# Designing a minibinder against a DUF1329 protein

The target is a DUF1329 domain-containing protein from Myxococcota.

Target sequence: MEKSVHASPANAAHPFAGVRFEDVIHMPKGELDRVMEVGATPARDALAGWEFKGYNPPVFARVLGFQKFIKGFFVDGGGKLAGYNLFVERPRGGPKAPWVPKKGGGAETRHGFYDVETPRGRYADYPNAVLLNYGSGRNAALNPEARIRDFLVQVDPANPDLYLGKAFLDLGVGRVFSNFFVLERLHPAPTR

Starting binder sequence: MKTEEEKSEEFYELLVKLIRADRNGEDTDEYEDALRDFFKDLKESGEDPEELLYDGLSMAAAELDDFDDDDEFFMLYLGLLDKFKN

Here is the predicted structure of the unmutated complex.
């Protein structure tokens, strides 16, 4: 006796299933906004203990020298998920060239620290995201980086290595959209 | 000796070349190097960069049709000015 089983329409692939780093860095803003709306919530365990290569697609980031960067995530002594940024050497070749952290990428070179938070209040635009809050006290209050707020989503629910960020500058009475950025898993964060 | 207008045009041309090369997947190293040298020379000259950079960006925006979004143009302009302050 033979049974026919048909996949229902509910088994349709996620809109961004199979999307790669090189696809995301070329997406127009409308597509990137859709990724932010339907992306999966990053898992804490997928972020903690890892460094990710980062890329700012807008041309102004290339002109200003911050097109490439590294983000790292760690669990602090209180059990909170947090992170940092590393400056990257500017080798030739753009996104096809390696991400080489300046001065070896040791802990003393880390900057732009943030807490990883559940979006809420005035930052509840993407309830599916996590919020990278640079203003939670890990940076000096006068450090311009303390004003950064990033939403972060996982692009493809089946791919825990690829993320999209949407960055804002918090001005207190309002905020200004800055840019999108893309993260891809690079290597385990160095312990030292 | 280059005028402010000539420098503004040089900036505009390098920026357009960089952006077009990037869009086409071409090597951008030459234009990035030239822009880096241009900014270094401008900073060392002691000239006020404000109008020069604004004019060059405006010409690039008009040619590339990329900076229709005022926020992107403004962020780039402010970023460039901050670079000269630091």
């Amino acid at each position: 006796m033979e049974k026919s089983v048909h996949a229902s329409p509910a088994n349709a692939a996620h809109p961004f299933a199979g999307v790669r780093f090189e696809d995301v860095i070329h997406m127009p803003k409308g597509e990137l906004d859709r990724v932010m709306e339907v992306g999966a919530t990053p898992a804490r365990d997928a972020l903690a203990g890892w460094e990710f290569k980062g890329y700012n697609p807008p041309v102004f980031a290339r002109v200003l020298g911050f097109q490439k960067f590294i983000k790292g995530f760690f669990v602090d002594g209180g059990g909170k998920l947090a992170g940092y940024n590393l400056f990257v050497e500017r080798p030739r070749g753009g996104p096809k060239a390696p991400w080489v952290p300046k001065k070896g990428g040791g802990a003393e070179t880390r900057h732009g620290f943030y807490d990883v938070e559940t979006p809420r209040g005035r930052y509840a635009d993407y309830p599916n995201a996590v919020l990278l809050n640079y203003g939670s006290g890990r940076n000096a209050a006068l450090n311009p980086e303390a004003r950064i707020r990033d939403f972060l989503v996982q692009v493809d629910p089946a791919n825990p290595d690829l993320y999209l960020g949407k960055a804002f500058l918090d001005l207190g009475v309002g905020r200004v959209f800055s840019n999108f950025f893309v993260l891809e898993r690079l290597h385990p964060a160095p312990t030292r | 000796m280059k005028t402010e207008e000539e420098k503004s045009e040089e900036f505009y041309e390098l920026l357009v070349k960089l952006i077009r090369a990037d869009r086409n997947g071409e090597d951008t190293d030459e234009y990035e190097d030239a822009l880096r040298d241009f900014f270094k020379d401008l900073k060392e000259s002691g000239e006020d960069p404000e109008e020069l950079l604004y004019d060059g960006l405006s010409m690039a925006a008009a040619e590339l049709d990329d900076f229709d979004d005022d926020d992107e143009f403004f962020m780039l302009y402010l970023g460039l000015l901050d670079k000269f302050k630091n």

No experiment stands behind the structures or binding outcomes that follow; all are computed predictions.

## Trial 1

Would a binder with T28E, D29H and E32L outcompete the starting design for the target? No, it is predicted to lose. These substitutions remove two acids from the binder's second helix and add one. Neither design settles into a reliable position on the target, so contacts cannot explain the loss. The starting design remains the current lead.

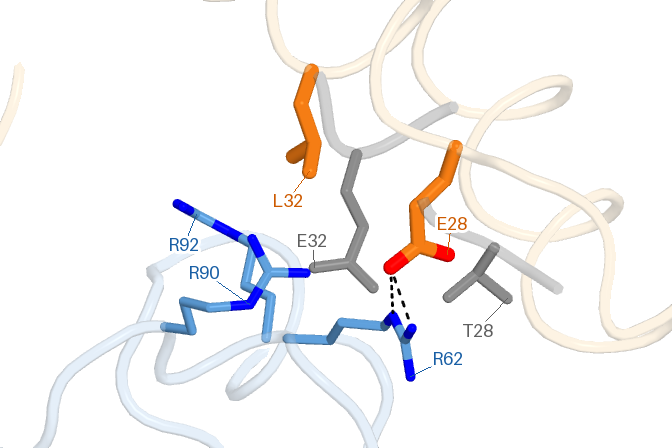
E32L and T28E with target R62, R90 and R92, showing old side chains in gray, new ones in orange and target residues in blue. Here and below, any dashes link polar atoms that lie close in one sampled model; the text counts only contacts that most of the models share.

## Trial 2

Do L64I, G79N and K83Y strengthen the binder's hold? Yes, predicted binding strengthens, and a credible pose emerges. On the binder's fourth helix, Y83 rests against target L64, while N79 grazes target L64 and F66. The binder's I64, in a loop, makes no lasting contact. An aromatic ring plausibly suits this hydrophobic patch better than a charged lysine, though no substitution is tested alone. All three enter the current lead.

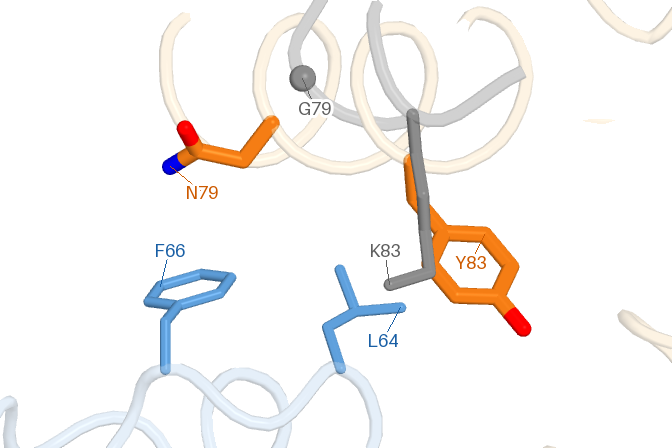
K83Y and G79N with target L64 and F66.

## Trial 3

Suppose L18F, T28E and M75L were present. Would this be a poorer binder? Yes, a poorer one is predicted, with no dependable pose. In the current lead, L18 on the first helix lies against target V59, T28 hydrogen-bonds to target R62, and M75 on the fourth helix meets target S178. A larger ring, a longer polar side chain or a branched replacement for flexible methionine could each spoil the fit. The current lead stays.

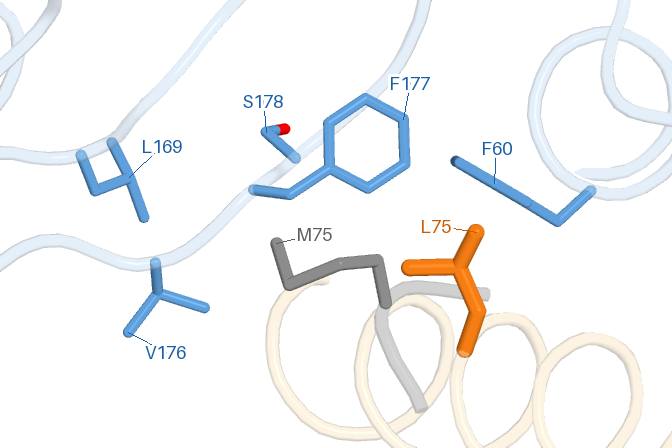
M75L with target F60, L169, V176, F177 and S178.

## Trial 4

Do L35V, D70E and N79K make a weaker binder? No, predicted binding is essentially unchanged. On the second helix, V35 touches target V63 as leucine did, and binder position 70 stays out of steady contact with either acid. Where N79 made only glancing contact, the longer K79 lies against target F66 and hydrogen-bonds to target S178. Added contacts need not bring a net gain, and these substitutions are not kept.

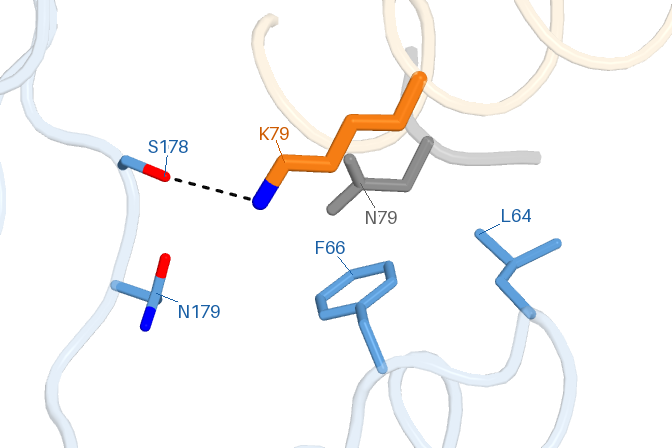
N79K with target L64, F66, S178 and N179.

## Trial 5

If we make F11V, L35Y and L76F, do we lose affinity? Yes, predicted affinity falls sharply, and the pose becomes uncertain. The binder's F11 and L76 both press against target F60 in the current lead, and L35 against target V63. Shrinking one side chain while enlarging two may leave both a gap and crowding around these hydrophobic residues. The current lead stands.

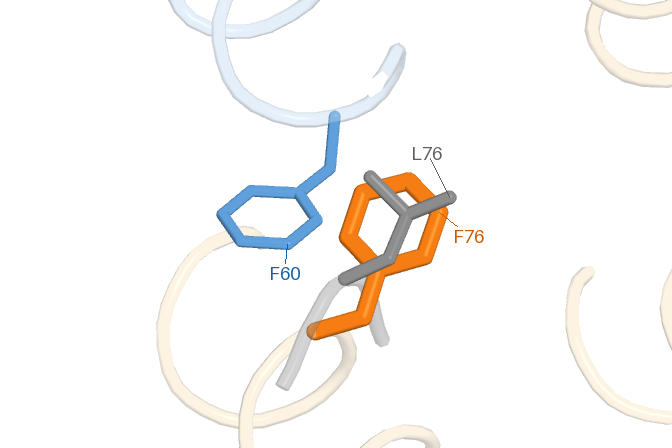
L76F with target F60.

## Trial 6

Would a variant with F11V, L15V and L35W be expected to bind less well than the current lead? Yes, weaker binding is predicted, with no reliable placement. The first helix's F11 and L15 both meet target F60, which valines may be too short to reach. Tryptophan also adds bulk opposite target V63. This echoes trial 5, but again we cannot separate the effects at binder positions 11 and 35. The variant is dropped.

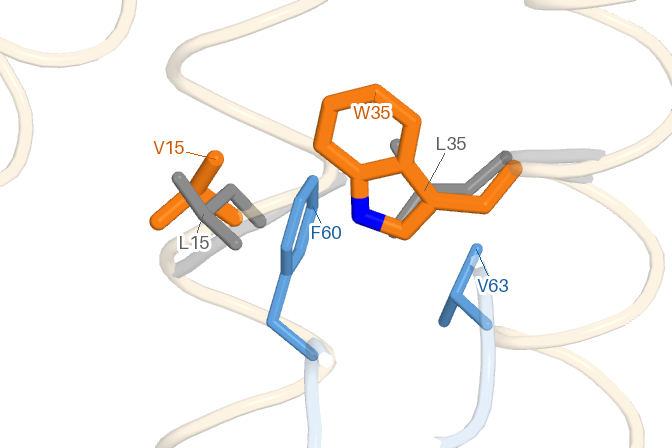
L35W and L15V with target F60 and V63, the variant overlaid on the earlier pose.

## Trial 7

Would a binder carrying F11S, L18I and L76A outcompete the current lead? No, it is predicted to lose by a wide margin and has no well-defined pose. Serine and alanine remove much of the nonpolar surface that F11 and L76 offered target F60, a likely cost. Isoleucine also moves the branch point of the side chain facing target V59. None of these is retained.

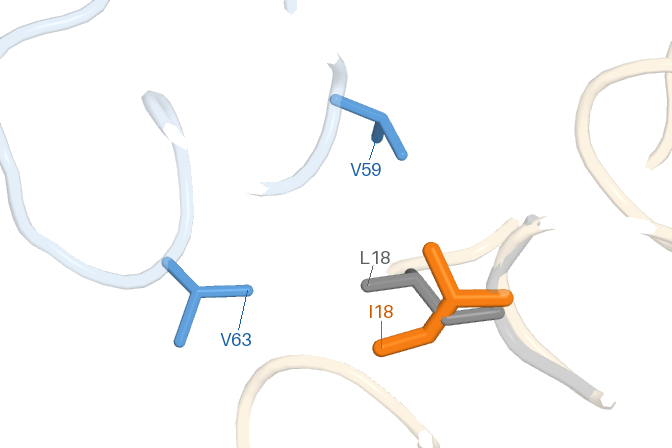
L18I with target V59 and V63, the variant overlaid on the earlier pose.

## Trial 8

Do I19V, R23K and F67I tighten the binder's grip? Yes, in the prediction they do. On the first helix, I19 only brushed target V59, whereas V19 sits against target F60. The loop residue I67 also reaches F60, where phenylalanine had no steady contact. Binder position 23 stays off the interface. Elsewhere, binder D71 gains a hydrogen bond to the backbone of target F177. Smaller hydrophobic side chains may let the surfaces settle together more closely. The current lead takes all three.

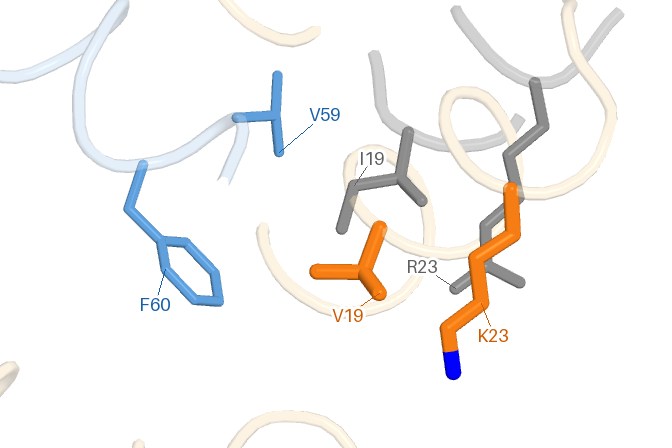
I19V and R23K with target V59 and F60.

## Trial 9

Suppose we introduce D22Q and R36E. Would binding suffer? Yes, severely, according to the prediction, and the pose is no longer trustworthy. The first helix's D22 lay against target V59. The second helix's R36 rested on target V63 and hydrogen-bonded to the backbone of target R62 and V63. Glutamate would remove the like-charge pairing between R36 and nearby target R92, but it cannot donate those hydrogen bonds, which may matter more. We keep the current lead.

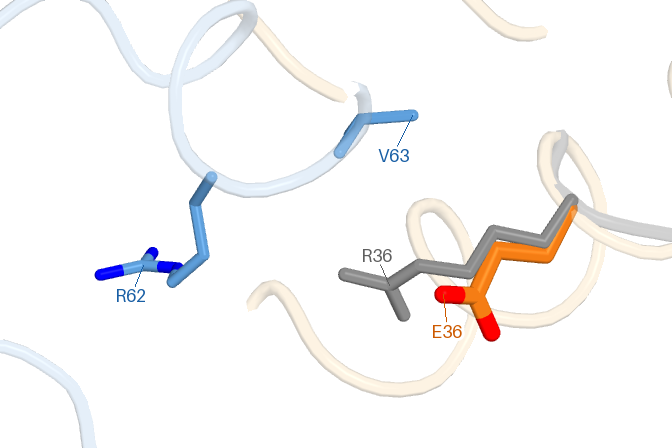
R36E with target R62 and V63, the variant overlaid on the earlier pose.

## Trial 10

Do L18I and L35M make this a weaker binder? Yes, a much weaker one is predicted, and the pose shifts. Binder residue 18 moves from target V59 to R62, while M35 engages target V63 more fully than leucine did. Binder D71 gains a salt bridge with target K29, V19 reaches target V59, and N79 reaches target F60. However, these gains come as L15 and V19 leave F60 and D22 leaves V59. Unseating the first helix seems to outweigh the new contacts, and the pair is discarded.

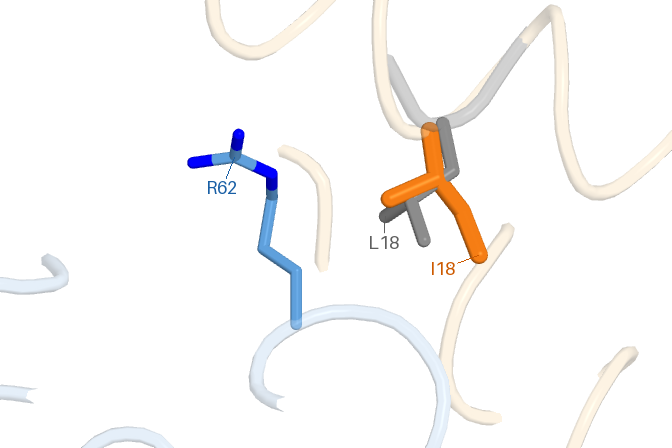
L18I with target R62, the old binder overlaid on the new pose.

## Trial 11

If we make D29E, D71T and E72R, does affinity drop? Yes, computed affinity drops steeply, and no convincing pose remains. Binder D29 only skimmed target R92, but the fourth-helix acids did more. D71 lay against target V176 and F177 and hydrogen-bonded to the F177 backbone; E72 touched F177 and formed a salt bridge with target K29. Arginine would turn that attraction into repulsion, and threonine may miss the backbone bond. The current lead is unchanged.

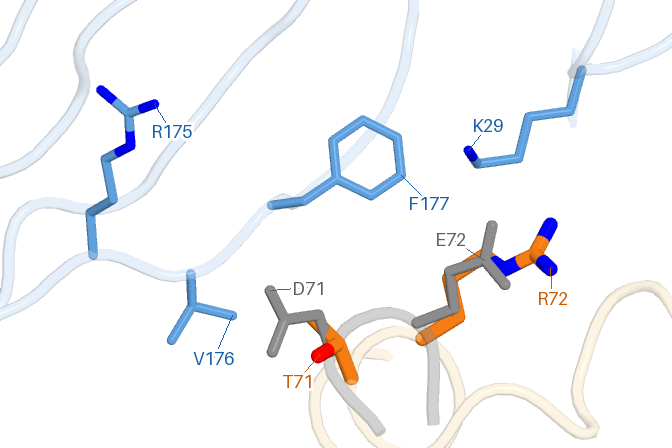
D71T and E72R with target K29, R175, V176 and F177.

## Trial 12

Would one expect L15M and L80I to leave the binder worse off? No, better binding is expected. Each position keeps its partner: M15 meets target F60, and I80, on the fourth helix, meets target L64. Binder L18 now reaches F60 too, and R36 no longer sits close to the positive charge of target R92. Reshaping side chains while keeping them hydrophobic plausibly refines the fit. Both substitutions join the current lead.

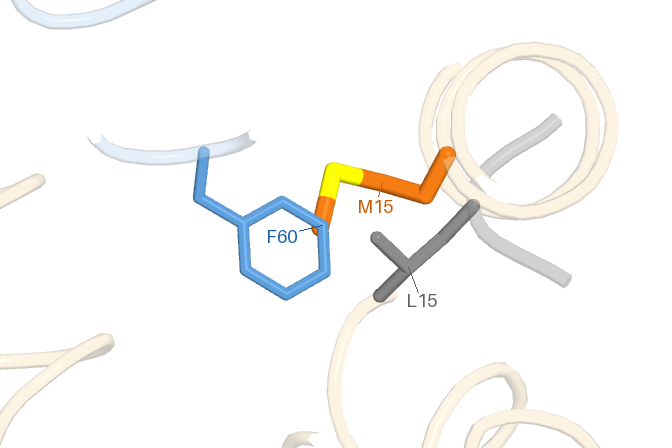
L15M with target F60.

## Trial 13

Would a variant with D65Y, I67V and Y83I outcompete the current lead? No, it is predicted to fall far behind. In the binder's loop, position 65 has no steady contact before or after, and the shorter V67 loses target F60. I83 still touches target L64, though without tyrosine's broad ring. Binder F74 also leaves target V176, and R36 again approaches target R92. Several small disruptions may add up here. The variant is set aside.

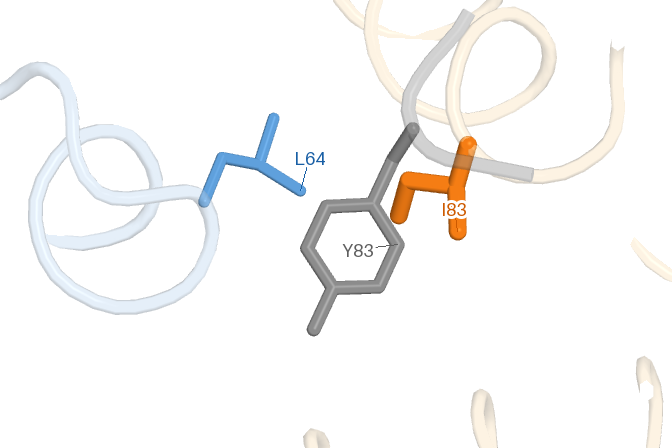
Y83I with target L64.

## Trial 14

Do D33Y and L76M strengthen binding? No, predicted binding is far weaker, with no secure pose. D33, on the second helix, formed a salt bridge with target R92 that neutral tyrosine cannot replace. Methionine keeps binder position 76 hydrophobic but changes the shape offered to target F60. Phenylalanine and alanine there also appeared in losing variants, suggesting a preference for leucine, although other substitutions always came with them. The current lead holds.

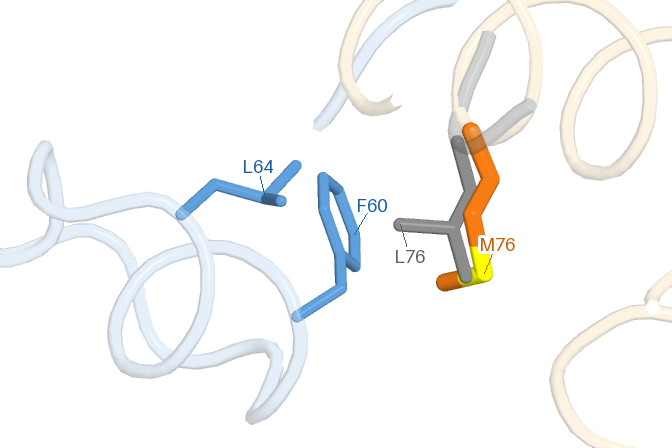
L76M with target F60 and L64.

## Trial 15

Suppose E50D, L57I and F84V were present. Would the binder be poorer? No, it is predicted to be better. Positions 50 and 57 lie on the binder's third helix and 84 on its fourth, and none steadily touches the target before or after. Elsewhere, binder F39 gains contact with target L64, while I67 loses target F60, so that loop contact appears dispensable. The helices may have adjusted their packing, but the contacts do not settle the cause. All three pass into the current lead.

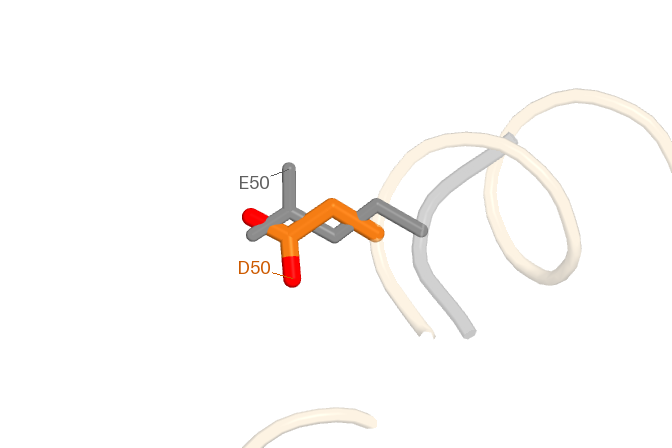
E50D, with no target residue close enough to be drawn.

## Trial 16

Do E32D, R36Q and D71P weaken the binder? Yes, greatly, in the prediction, and it adopts a different pose. Binder E32 lay against target R62 and V63; the shorter D32 keeps the salt bridge with R62 but rests against target R92 instead. Q36 loses arginine's backbone hydrogen bonds and merely brushes R92. P71 gives up the contacts with target V176 and F177. Keeping one charge pair seems insufficient when the backbone anchors go. Nothing is carried forward.

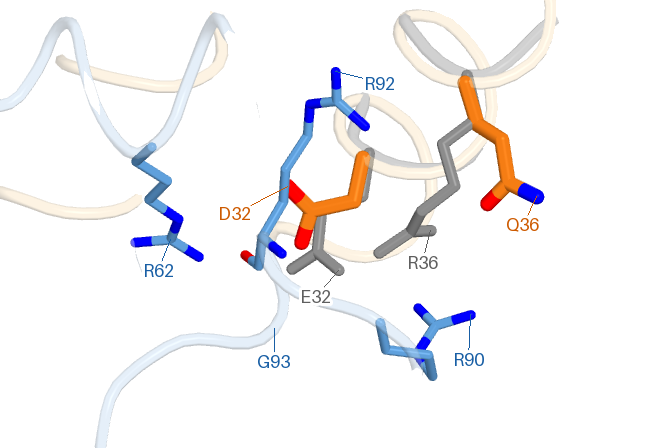
E32D and R36Q with target R62, R90, R92 and G93, the old binder overlaid on the new pose.

## Trial 17

If we make D29L, D71R and F74Y, do we give up affinity? Yes, modelled affinity falls a long way. By now binder D29 forms a salt bridge with target R92, which leucine loses. R71 still touches target V176 but lacks the backbone bond to F177, and the more polar Y74 leaves V176. Binder D33 also loses its salt bridge, while R36 moves against R92, giving up its R62 backbone bond and its packing against V63. The damage appears to spread beyond the substituted sites. The current lead remains.

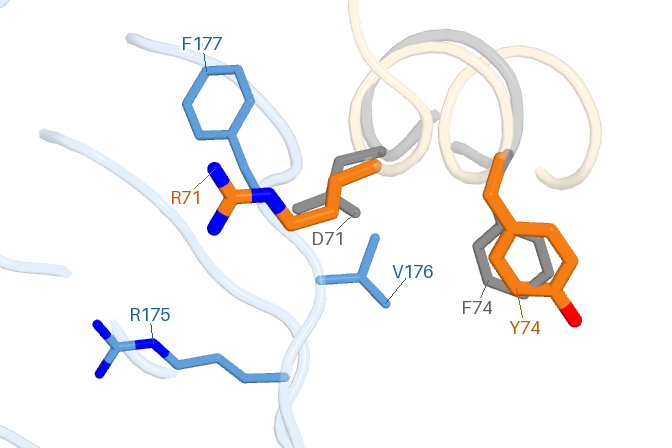
D71R and F74Y with target R175, V176 and F177.

## Trial 18

With D22G and E72R, is weaker binding expected? Yes, much weaker binding is predicted, with no reliable pose. Binder D22 lies against target V59 and now forms a salt bridge with target R62; glycine can do neither and may loosen the helix. As in trial 11, R72 puts a like charge opposite target K29 in place of its acidic partner. Either could account for the loss, and neither is kept.

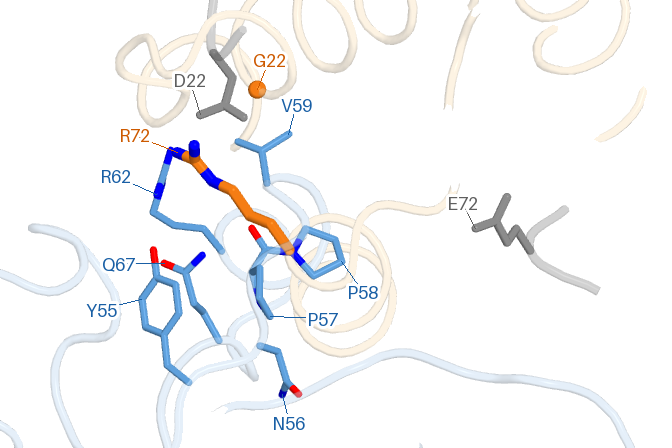
E72R and D22G with target residues including V59 and R62, the variant overlaid on the earlier pose.

## What the target wants from a binder

The best design is the one from trial 15, which combines I19V, R23K, F67I, L64I, G79N, K83Y, L15M, L80I, E50D, L57I and F84V. It is predicted to bind far better than the start, with a confidently modelled interface.

Final binder sequence: MKTEEEKSEEFYELMVKLVRADKNGEDTDEYEDALRDFFKDLKESGEDPDELLYDGISMAAAEIDDIDDDDEFFMLYLNILDYVKN

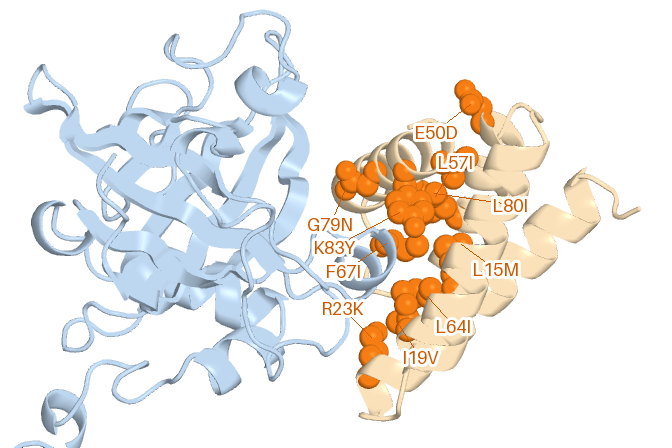
The final complex, with the target pale blue, the binder pale orange and side chains that differ from the start as orange spheres.

The predictions favor closely fitted hydrophobic side chains around the target's helical V59, F60, V63 and L64. Binder M15, L18, V19 and L76 surround F60, with L18 also covering V59. L35 meets V63, and F39, I80 and Y83 meet L64. Binder N79 rests against target F66, where lysine also seems tolerated. On the target's strands, binder F74 covers V176, and M75 reaches L169, V176 and S178.

Around this patch, the predictions favor acids facing the target's basic residues: binder D22 and E32 for R62, D29 and D33 for R92, and E72 for K29. Binder T28 adds a hydrogen bond to R62. The target's backbone offers further anchors, calling for a long donor such as binder R36 at R62 and V63, and an acceptor such as binder D71 at F177.

Because substitutions were tested in groups, the cautions are inferences. The predictions favor leaving those charges and backbone bonds intact, keeping leucine at binder positions 18 and 76, and avoiding aromatic bulk at 35 or much smaller side chains at 11 and 15.